# Antibody Fv variants against small, acid-soluble spore protein H

The target is small, acid-soluble spore protein H from Eubacteriales.

Target sequence (residues unprefixed): MDAARAQQIIESDQVIEVLHEGSPVWIEKVMDNNMAHVSYIHTKEEKDVPLYMLVEKELPKNFH

Starting Fv (heavy chain H:, light chain L:, each numbered sequentially): VH: QVQLQESGPGLVQPSQSLSITCTVSGFDLSYRRIHWVRQSPGKGLEWLGVIRASDVPYYNAAFISRLSISKDNSKSQVFFKMNSLQTNDTAIYFCVRFVNYFLGFAYWGQGTLVTVSA VL: DVLMTQTPLSLPVSLGDQASISCRSSQTLQLSEDVYLLEWYLQKPGQSPKLLIYKASNRASGVPDRFSGSGSGTDFTLKISRVEAADLGVYYCFQSVSKPETFGGGTKLEIK

Computed backbone of the complex, before any changes:
């Protein structure tokens, strides 16, 4: 994803699930140079990753 | 070590404004969101709003007309202001760090009691 | 806003009893397939609330296995298989799927 979309996700009224290498991450901050500071939800590890490596998960069709 | 501490006035008269300062330590406030929650005997826990890492607040619609949240990252402080207090605003006010949807509200301040009385 | 309705409001028990607390939301709390952003908190007198259950059914670190969460969609249950004195206090359900995040009205677990 790009920086504008990552920032929209952080500010969204709805939780949007984001994956890094298939693992759920929490975006803590969008950084310069097309990077994001993330925390891995299951391990609590924190890491700077390229924004292009972040993938948002589509909501199921029956979400309200 | 993550810590949050609220500092408030204790006693406020009806129609006056409430100001509470949350001082945080053990994390960088420019990277984290801080939420405000209050607890009253009549309504239990109520979520009031959040200040994001980007300094953009979001308020519960029930409070939006009288609530303002801001922060100073360099001082590690979050500022809560609520106008036009009434006696039913008597509550314990908490600043809280939401970690993520796995850990929820893992870090709470001790709370500050605010009494609104004529 | 997502309305969170807890029942009962007060739950008197004897120590050693099983307790069951219900939480119903006005909208689905589903984030994704099999993931529901429903949490349970316990607040003991004079303390801040503490997380017991996240994602409807997962125990937080250090929470005894006598606590169990279940449910899906809009209907969720917290069970305590054998109540101890340390379990007394007010239980809140909480949703974080949609802003504003909302709490249930609370259930006071108390001695008969």
């Amino acid at each position: 994803m790009d920086a504008a979309r990552a920032q929209q996700i952080i500010e969204s009224d709805q939780v949007i699930e984001v994956l890094h290498e298939g693992s759920p991450v929490w975006i803590e901050k969008v950084m310069d140079n097309n990077m994001a500071h993330v925390s891995y939800i299951h391990t609590k590890e924190e890491k700077d990753v390229p924004l292009y490596m972040l993938v948002e998960k589509e909501l199921p069709k029956n979400f309200h | 070590q993550v810590q949050l501490q609220e500092s408030g006035p204790g006693l406020v008269q009806p129609s006056q404004s409430l100001s509470i300062t949350c001082t945080v330590s053990g994390f960088d406030l420019s990277y984290r969101r801080i939420h405000w929650v209050r607890q009253s005997p009549g309504k239990g826990l109520e979520w009031l709003g959040v200040i994001r890492a980007s300094d953009v607040p979001y308020y519960n619609a029930a409070f939006i007309s009288r609530l303002s949240i801001s922060k100073d990252n360099s001082k590690s402080q979050v500022f809560f202001k609520m106008n036009s207090l009434q006696t039913n605003d008597t509550a314990i006010y908490f600043c809280v760090r939401f970690v993520n949807y796995f850990l929820g509200f893992a870090y709470w301040g001790q709370g500050t009691l605010v009494t609104v009385s004529a | 806003d997502v309305l969170m309705t807890q029942t009962p409001l007060s739950l008197p028990v004897s120590l050693g009893d099983q307790a069951s607390i219900s939480c119903r939301s006005s909208q689905t709390l589903q984030l994704s397939e099999d993931v529901y952003l429903l949490e349970w908190y316990l607040q003991k007198p004079g303390q801040s609330p503490k997380l017991l259950i996240y994602k409807a059914s997962n125990r937080a670190s250090g929470v005894p296995d006598r606590f169990s969460g279940s449910g899906s969609g809009t209907d969720f249950t917290l069970k305590i298989s054998r109540v101890e004195a340390a379990d007394l206090g007010v239980y809140y359900c909480f949703q974080s799927v949609s802003k504003p995040e909302t709490f249930g009205g609370g259930t006071k677990l108390e001695i008969k």

All structures and outcomes here are computational predictions, untested by experiment.

## Mutant 1

Once H:Tyr101 to Ala (CDR-H3) and L:Lys99 to Arg (CDR-L3) are made, the predicted interaction with the target is undermined. Neither the mutant nor the starting Fv is placed reliably on the target, so contacts cannot explain the difference. The starting Fv remains the parent, the best design so far.

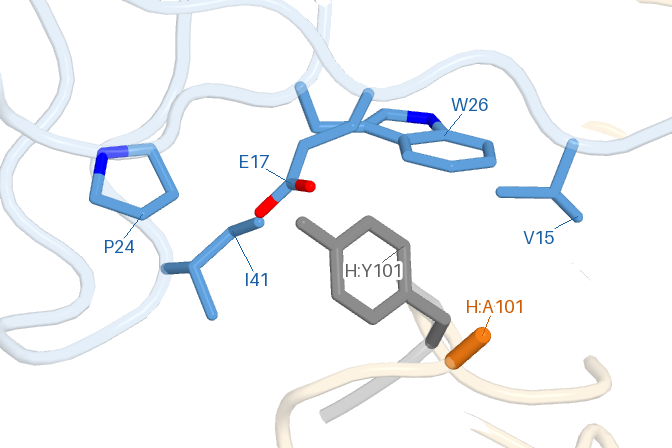
H:Tyr101 to Ala with target Val15, Trp26 and Ile41, showing the old side chain in gray, the new in orange and target residues in blue. Only one of the repeated predictions is pictured each time, with dashes for its possible hydrogen bonds; the description keeps to bonds found in a majority of the models.

## Mutant 2

What H:Arg52 to Phe (CDR-H2) does to predicted binding, relative to the parent, is improve it greatly. The parent has no dependable binding mode, whereas the new ring rests against Ile10 and Glu11 of the target helix. A nonpolar face probably suits the isoleucine and the glutamate's aliphatic stem. This mutant becomes the parent.

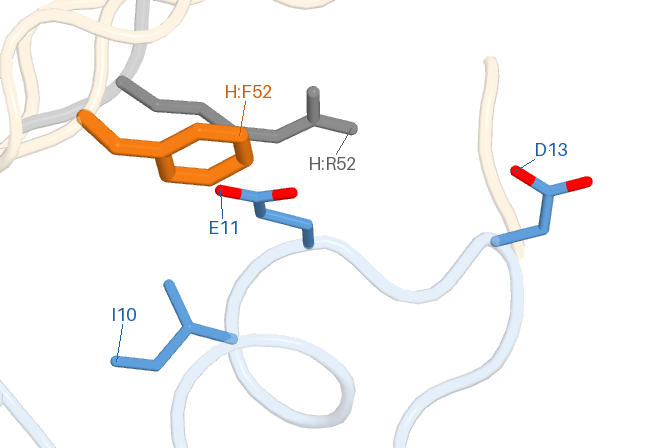
H:Arg52 to Phe with target Ile10, Glu11 and Asp13.

## Mutant 3

For H:Tyr58 to Arg (CDR-H2) versus the parent, modelled binding is a tie. Tyrosine lies against target Asp13 and hydrogen-bonds to it; arginine instead forms a salt bridge with Asp13 and a hydrogen bond to the Glu11 backbone. The charge pairing may only offset the lost ring contact. The parent is retained.

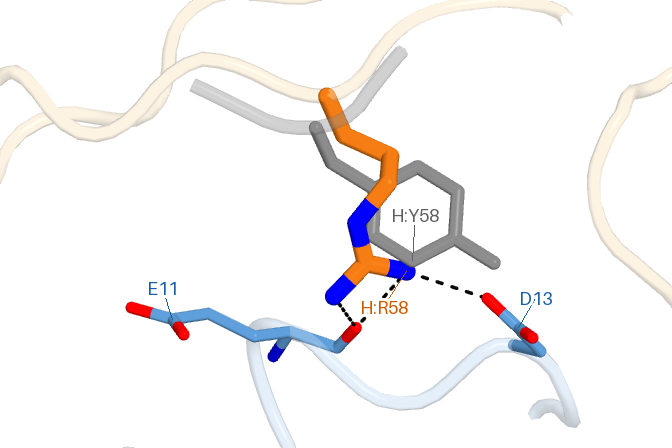
H:Tyr58 to Arg with target Glu11 and Asp13.

## Mutant 4

In silico, H:Val56 to Asn (CDR-H2) with L:Ser98 to Ile (CDR-L3) should raise affinity for the target. Asparagine keeps valine's contact with target Glu11 and adds a hydrogen bond to it. Isoleucine covers target Asp13 and Gln14, where serine meets only Gln14. Either the polar pairing or the broader packing could be responsible, and both changes are carried forward.

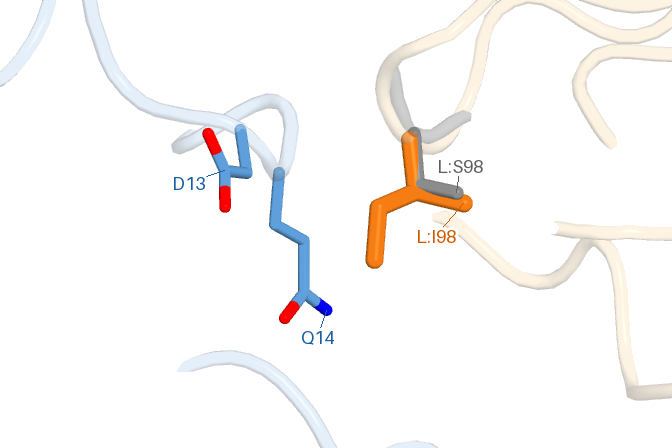
L:Ser98 to Ile with target Asp13 and Gln14.

## Mutant 5

With H:Tyr31 to Phe (CDR-H1) and L:Ser32 to Thr (CDR-L1), the binder is predicted to underperform the parent by a wide margin. Local contacts do not explain this: phenylalanine keeps target Lys29 and His37 and adds Met31, while threonine firms up a marginal contact with Glu17.

The cost may lie in CDR-H3. Although H:Phe102 gains contact with target Trp26, H:Phe98 leaves that residue, H:Val99 loses its backbone hydrogen bond to it, and H:Asn100 parts from Ile41. Neither change is kept.

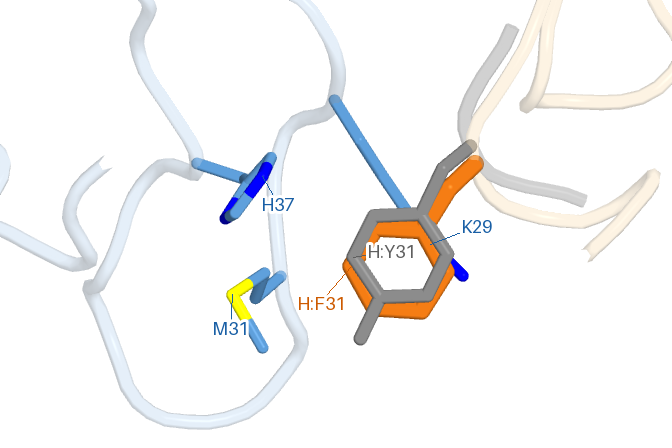
H:Tyr31 to Phe with target Lys29, Met31 and His37.

## Mutant 6

Our model suggests that H:Tyr101 to Ile (CDR-H3) with L:Val97 to Leu (CDR-L3) does not affect recognition of the target. Isoleucine meets the same nonpolar target residues as tyrosine, Val15, Trp26 and Ile41, so aromaticity may be dispensable here. Leucine preserves the main-chain hydrogen bond with Val15 and adds contact with Gln14. Meanwhile, H:Asn100 loses Ile41 and L:Ile98 loses Asp13. The parent stands.

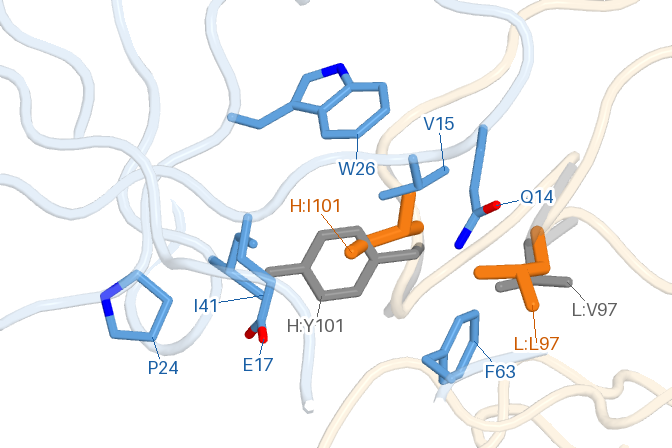
H:Tyr101 to Ile and L:Val97 to Leu with target Gln14, Val15, Trp26 and Ile41.

## Mutant 7

Once H:Tyr58 to Arg is made again, now alongside H:Asn56 and L:Ile98, the computed interaction is weakened. Arginine again replaces tyrosine's hydrogen bond to target Asp13 with a salt bridge and a bond to the Glu11 backbone. This time, however, L:Ile98 loses its hold on Asp13 and Gln14. Arginine and isoleucine may compete around this target loop, which would explain the difference from mutant 3. Tyrosine stays.

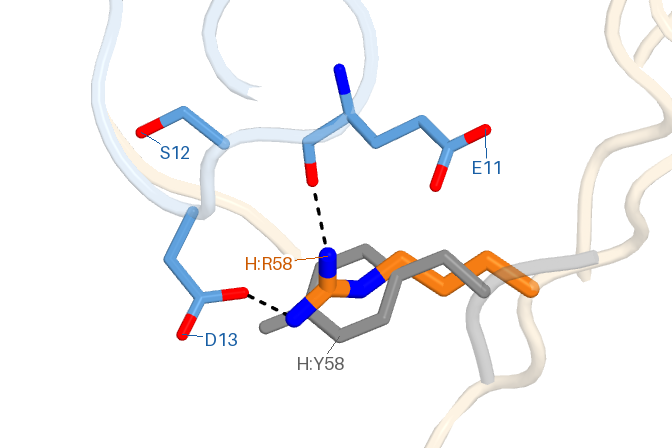
H:Tyr58 to Arg with target Glu11, Ser12 and Asp13.

## Mutant 8

The effect of H:Arg32 to Asn (CDR-H1) and H:Val99 to Trp (CDR-H3) on predicted binding is to reduce it. Arginine forms salt bridges with target Glu28 and Glu46; the shorter, neutral asparagine only grazes Glu28, although H:Arg33 now pairs with that glutamate. Tryptophan reaches target Lys44 but lacks valine's backbone hydrogen bond to Trp26. Either loss could matter, and the parent is retained.

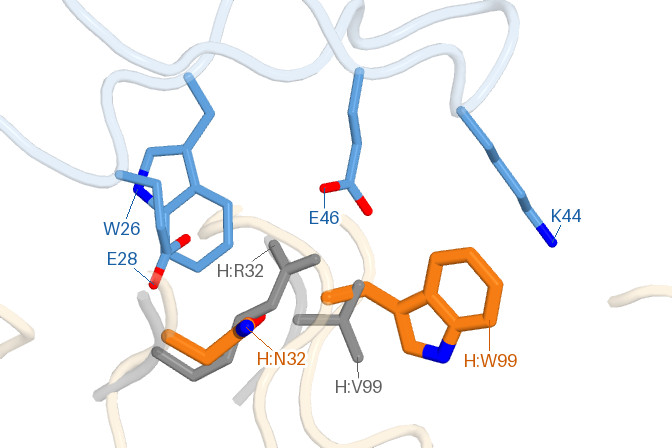
H:Arg32 to Asn and H:Val99 to Trp with target Trp26, Glu28, Lys44 and Glu46.

## Mutant 9

Comparing H:Asn100 to Thr and H:Phe102 to Glu (both CDR-H3) with the parent, the advantage in modelled binding goes to the mutant. Threonine, like asparagine, sits against target Trp26 and Ile41. Phenylalanine simply rests on Ile41 and His42, whereas glutamate keeps Ile41, hydrogen-bonds to His42 and forms a salt bridge with Lys44. Charge complementarity is a plausible cause, though threonine's share is not isolated. Both changes enter the parent.

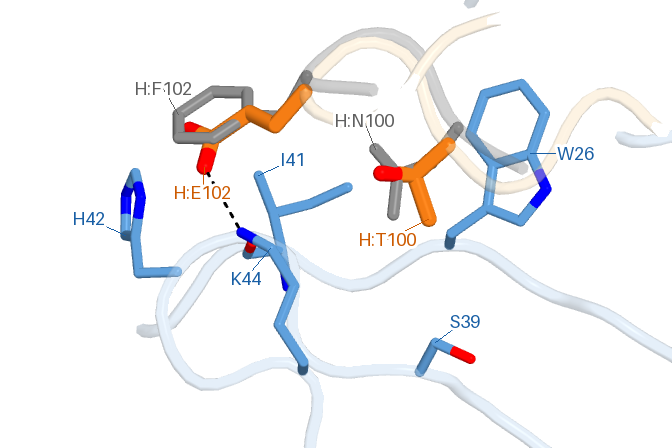
H:Asn100 to Thr and H:Phe102 to Glu with target Trp26, Ile41, His42 and Lys44.

## Mutant 10

In silico, H:Phe98 to Ile (at the base of CDR-H3) with L:Leu37 to Phe (CDR-L1) should lower affinity. The positions keep their respective target partners, Trp26 and Val15, but the altered shapes may shift their surroundings. H:Ser54 loses its hydrogen bond to Glu11, H:Val99 its backbone bond to Trp26, and H:Thr100 its contact with Ile41, while H:Tyr101 gains Lys44. Neither change is adopted.

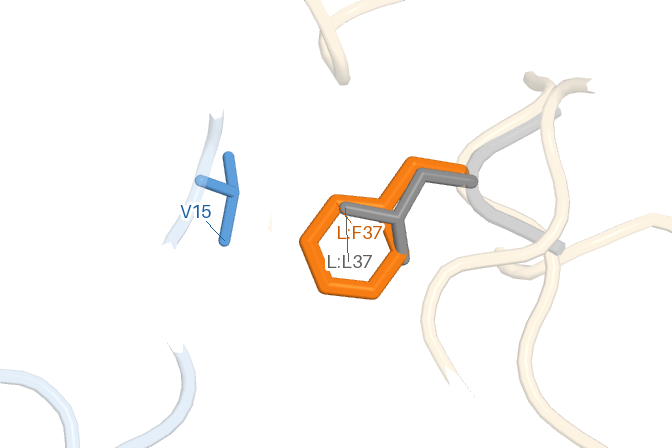
L:Leu37 to Phe with target Val15.

## Mutant 11

Carrying H:Phe52 to Asp (CDR-H2) and H:Leu103 to Phe (CDR-H3), the binder is expected to fall far short of the parent. Aspartate gives up the ring's packing against target Ile10 and Glu11, only brushing Gln7 and Ile10. Hydrogen bonds from H:Ser54 to Gln7 and Glu11 and from H:Asn56 to Glu11 also disappear.

H:Phe103 extends leucine's contact with target Lys44 to His42 and Thr43. New links from H:Arg32 to Ser39, H:Arg33 to Glu28 and H:Tyr58 to Glu11 do not compensate. Given mutant 2, replacing the ring with a negative charge near Glu11 is the likelier cause. The parent stands.

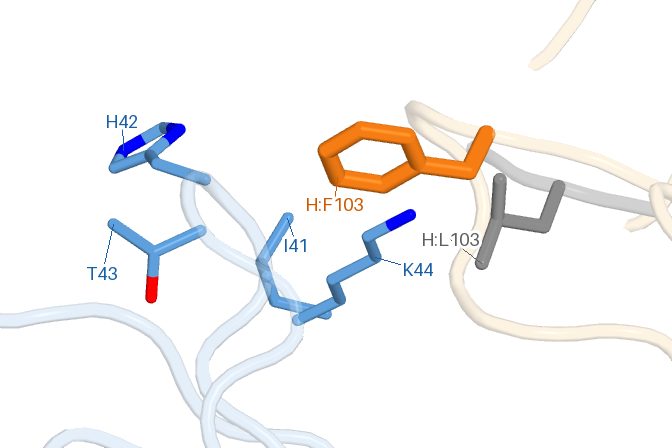
H:Leu103 to Phe with target His42, Thr43 and Lys44.

## Mutant 12

Our model suggests that H:Arg32 to Lys (CDR-H1) with L:Val97 to Tyr (CDR-L3) leaves recognition essentially unchanged. Lysine maintains the salt bridges with target Glu28 and Glu46 and also lies against Glu28, so either long cation appears adequate. Tyrosine retains the main-chain bond with Val15, adds packing against Gln14 and Val15, and hydrogen-bonds to Gln14, without evident net benefit. The parent is retained.

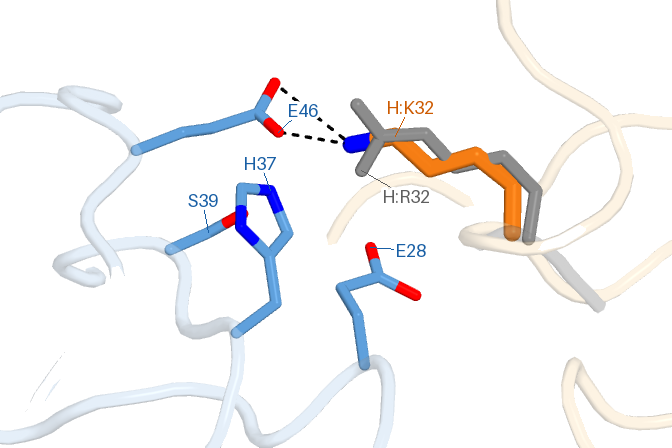
H:Arg32 to Lys with target Glu28 and Glu46.

## Mutant 13

Once L:Leu31 to Ile (CDR-L1) and L:Lys99 to Gln (CDR-L3) are made, the predicted interaction is impaired. Isoleucine keeps target Val15 and Glu17. Glutamine preserves the packing and main-chain bond with Asp13 but lacks lysine's hydrogen bond to the Ser12 backbone.

H:Tyr101 and L:Ser32 gain hydrogen bonds to Glu17, but CDR-H2 loosens: H:Ala53 leaves Lys29, and H:Ser54 and H:Tyr58 lose their bonds to Gln7 and Asp13, respectively. These losses probably outweigh the gains. Neither change is kept.

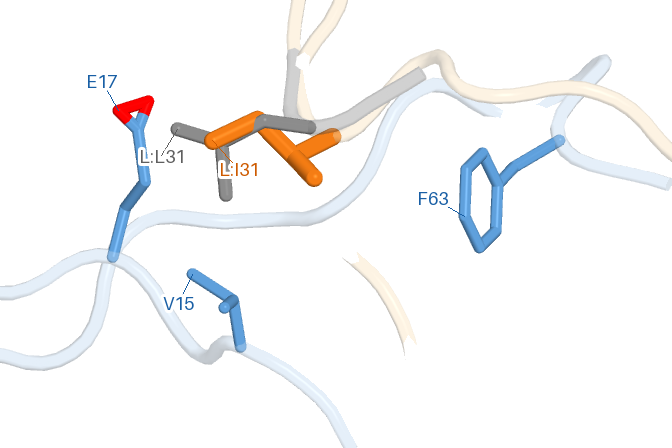
L:Leu31 to Ile with target Val15 and Glu17.

## Mutant 14

What H:Arg32 to Ser (CDR-H1) with L:Ile98 to Asn (CDR-L3) does to computed binding is diminish it. Serine forfeits the salt bridges with target Glu28 and Glu46 and scarcely reaches Glu28, which again pairs with H:Arg33. Asparagine keeps Gln14 but loses Asp13, and H:Ser54 no longer bonds to Glu11. Together with mutants 8 and 12, this suggests a preference for positive charge at H:32, although that position never changes alone. The parent stands.

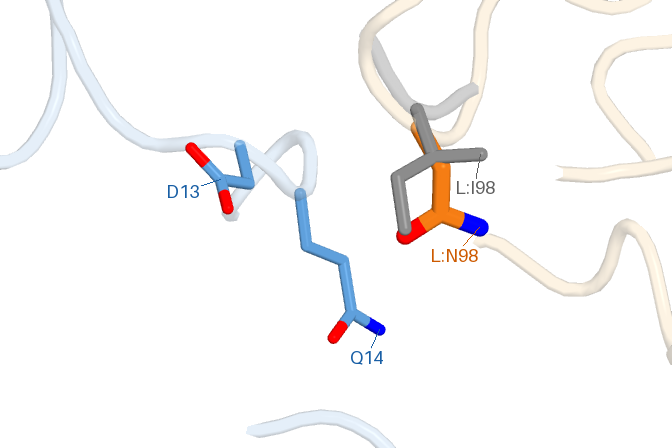
L:Ile98 to Asn with target Asp13 and Gln14.

## Mutant 15

For H:Tyr31 to Asp (CDR-H1) and L:Leu31 to Ile (CDR-L1) versus the parent, predicted binding favors the parent. Aspartate trades the ring's contacts with target Lys29, Met31 and His37 for a salt bridge with Lys29. Isoleucine keeps Val15 but loses Glu17, which gains a hydrogen bond from L:Ser32. H:Ser30 and H:Ala53 also disengage from Lys29, and H:Tyr58 loses its bond to Asp13. The charge pair seemingly cannot offset these losses, and neither change is adopted.

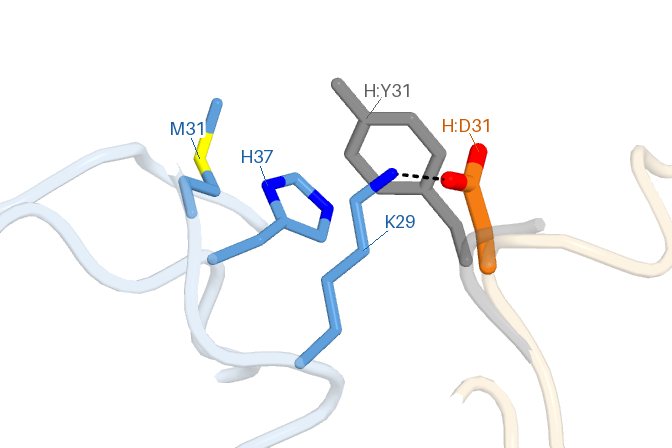
H:Tyr31 to Asp with target Lys29, Met31 and His37.

## Final design and target preferences

The best design is mutant 9, which combines H:Arg52 to Phe, H:Val56 to Asn, H:Asn100 to Thr, H:Phe102 to Glu and L:Ser98 to Ile. Its interface is modelled with confidence, and it is predicted to bind far better than the starting Fv.

Final Fv: VH: QVQLQESGPGLVQPSQSLSITCTVSGFDLSYRRIHWVRQSPGKGLEWLGVIFASDNPYYNAAFISRLSISKDNSKSQVFFKMNSLQTNDTAIYFCVRFVTYELGFAYWGQGTLVTVSA VL: DVLMTQTPLSLPVSLGDQASISCRSSQTLQLSEDVYLLEWYLQKPGQSPKLLIYKASNRASGVPDRFSGSGSGTDFTLKISRVEAADLGVYYCFQSVIKPETFGGGTKLEIK

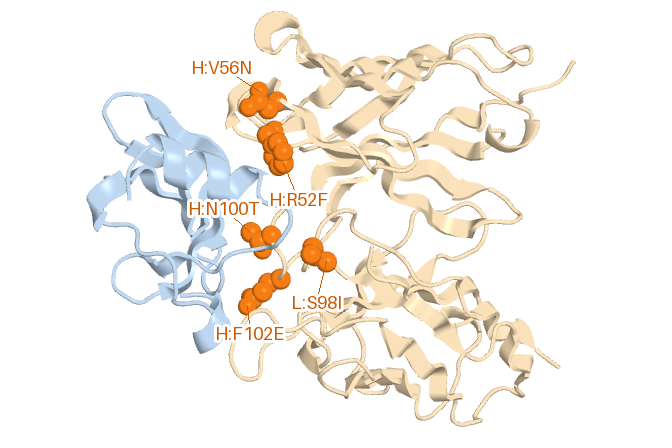
The whole final complex, with the target in pale blue, the binder in pale orange and side chains that differ from the start as orange spheres.

At the target helix, the predictions favor a nonpolar ring at H:52 against Ile10 and Glu11, the only improvement traced to a single change. Small polar residues, H:Ser54 and H:Asn56, supply hydrogen bonds to this helix. Along the Ser12 to Val15 loop, they favor H:Tyr58, L:Ile98 and L:Lys99, with main-chain pairing from L:97, where valine, leucine and tyrosine all appear tolerated.

On the target's strands, the preferred arrangement places H:Phe98, the H:Val99 backbone, H:Thr100 and a bulky hydrophobic residue at H:101 around Trp26. It also puts H:Tyr31 over Lys29, Met31 and His37, a long cation at H:32 for Glu28 and Glu46, and glutamate at H:102 for His42 and Lys44.

The predictions disfavor arginine at H:58 alongside H:Asn56 and L:Ile98. Less certainly, because these changes come in pairs, they disfavor aspartate at H:52, short neutral residues at H:32 and replacement of H:Tyr31. Local gains that come at the expense of contacts with Trp26 or the helix are generally best avoided.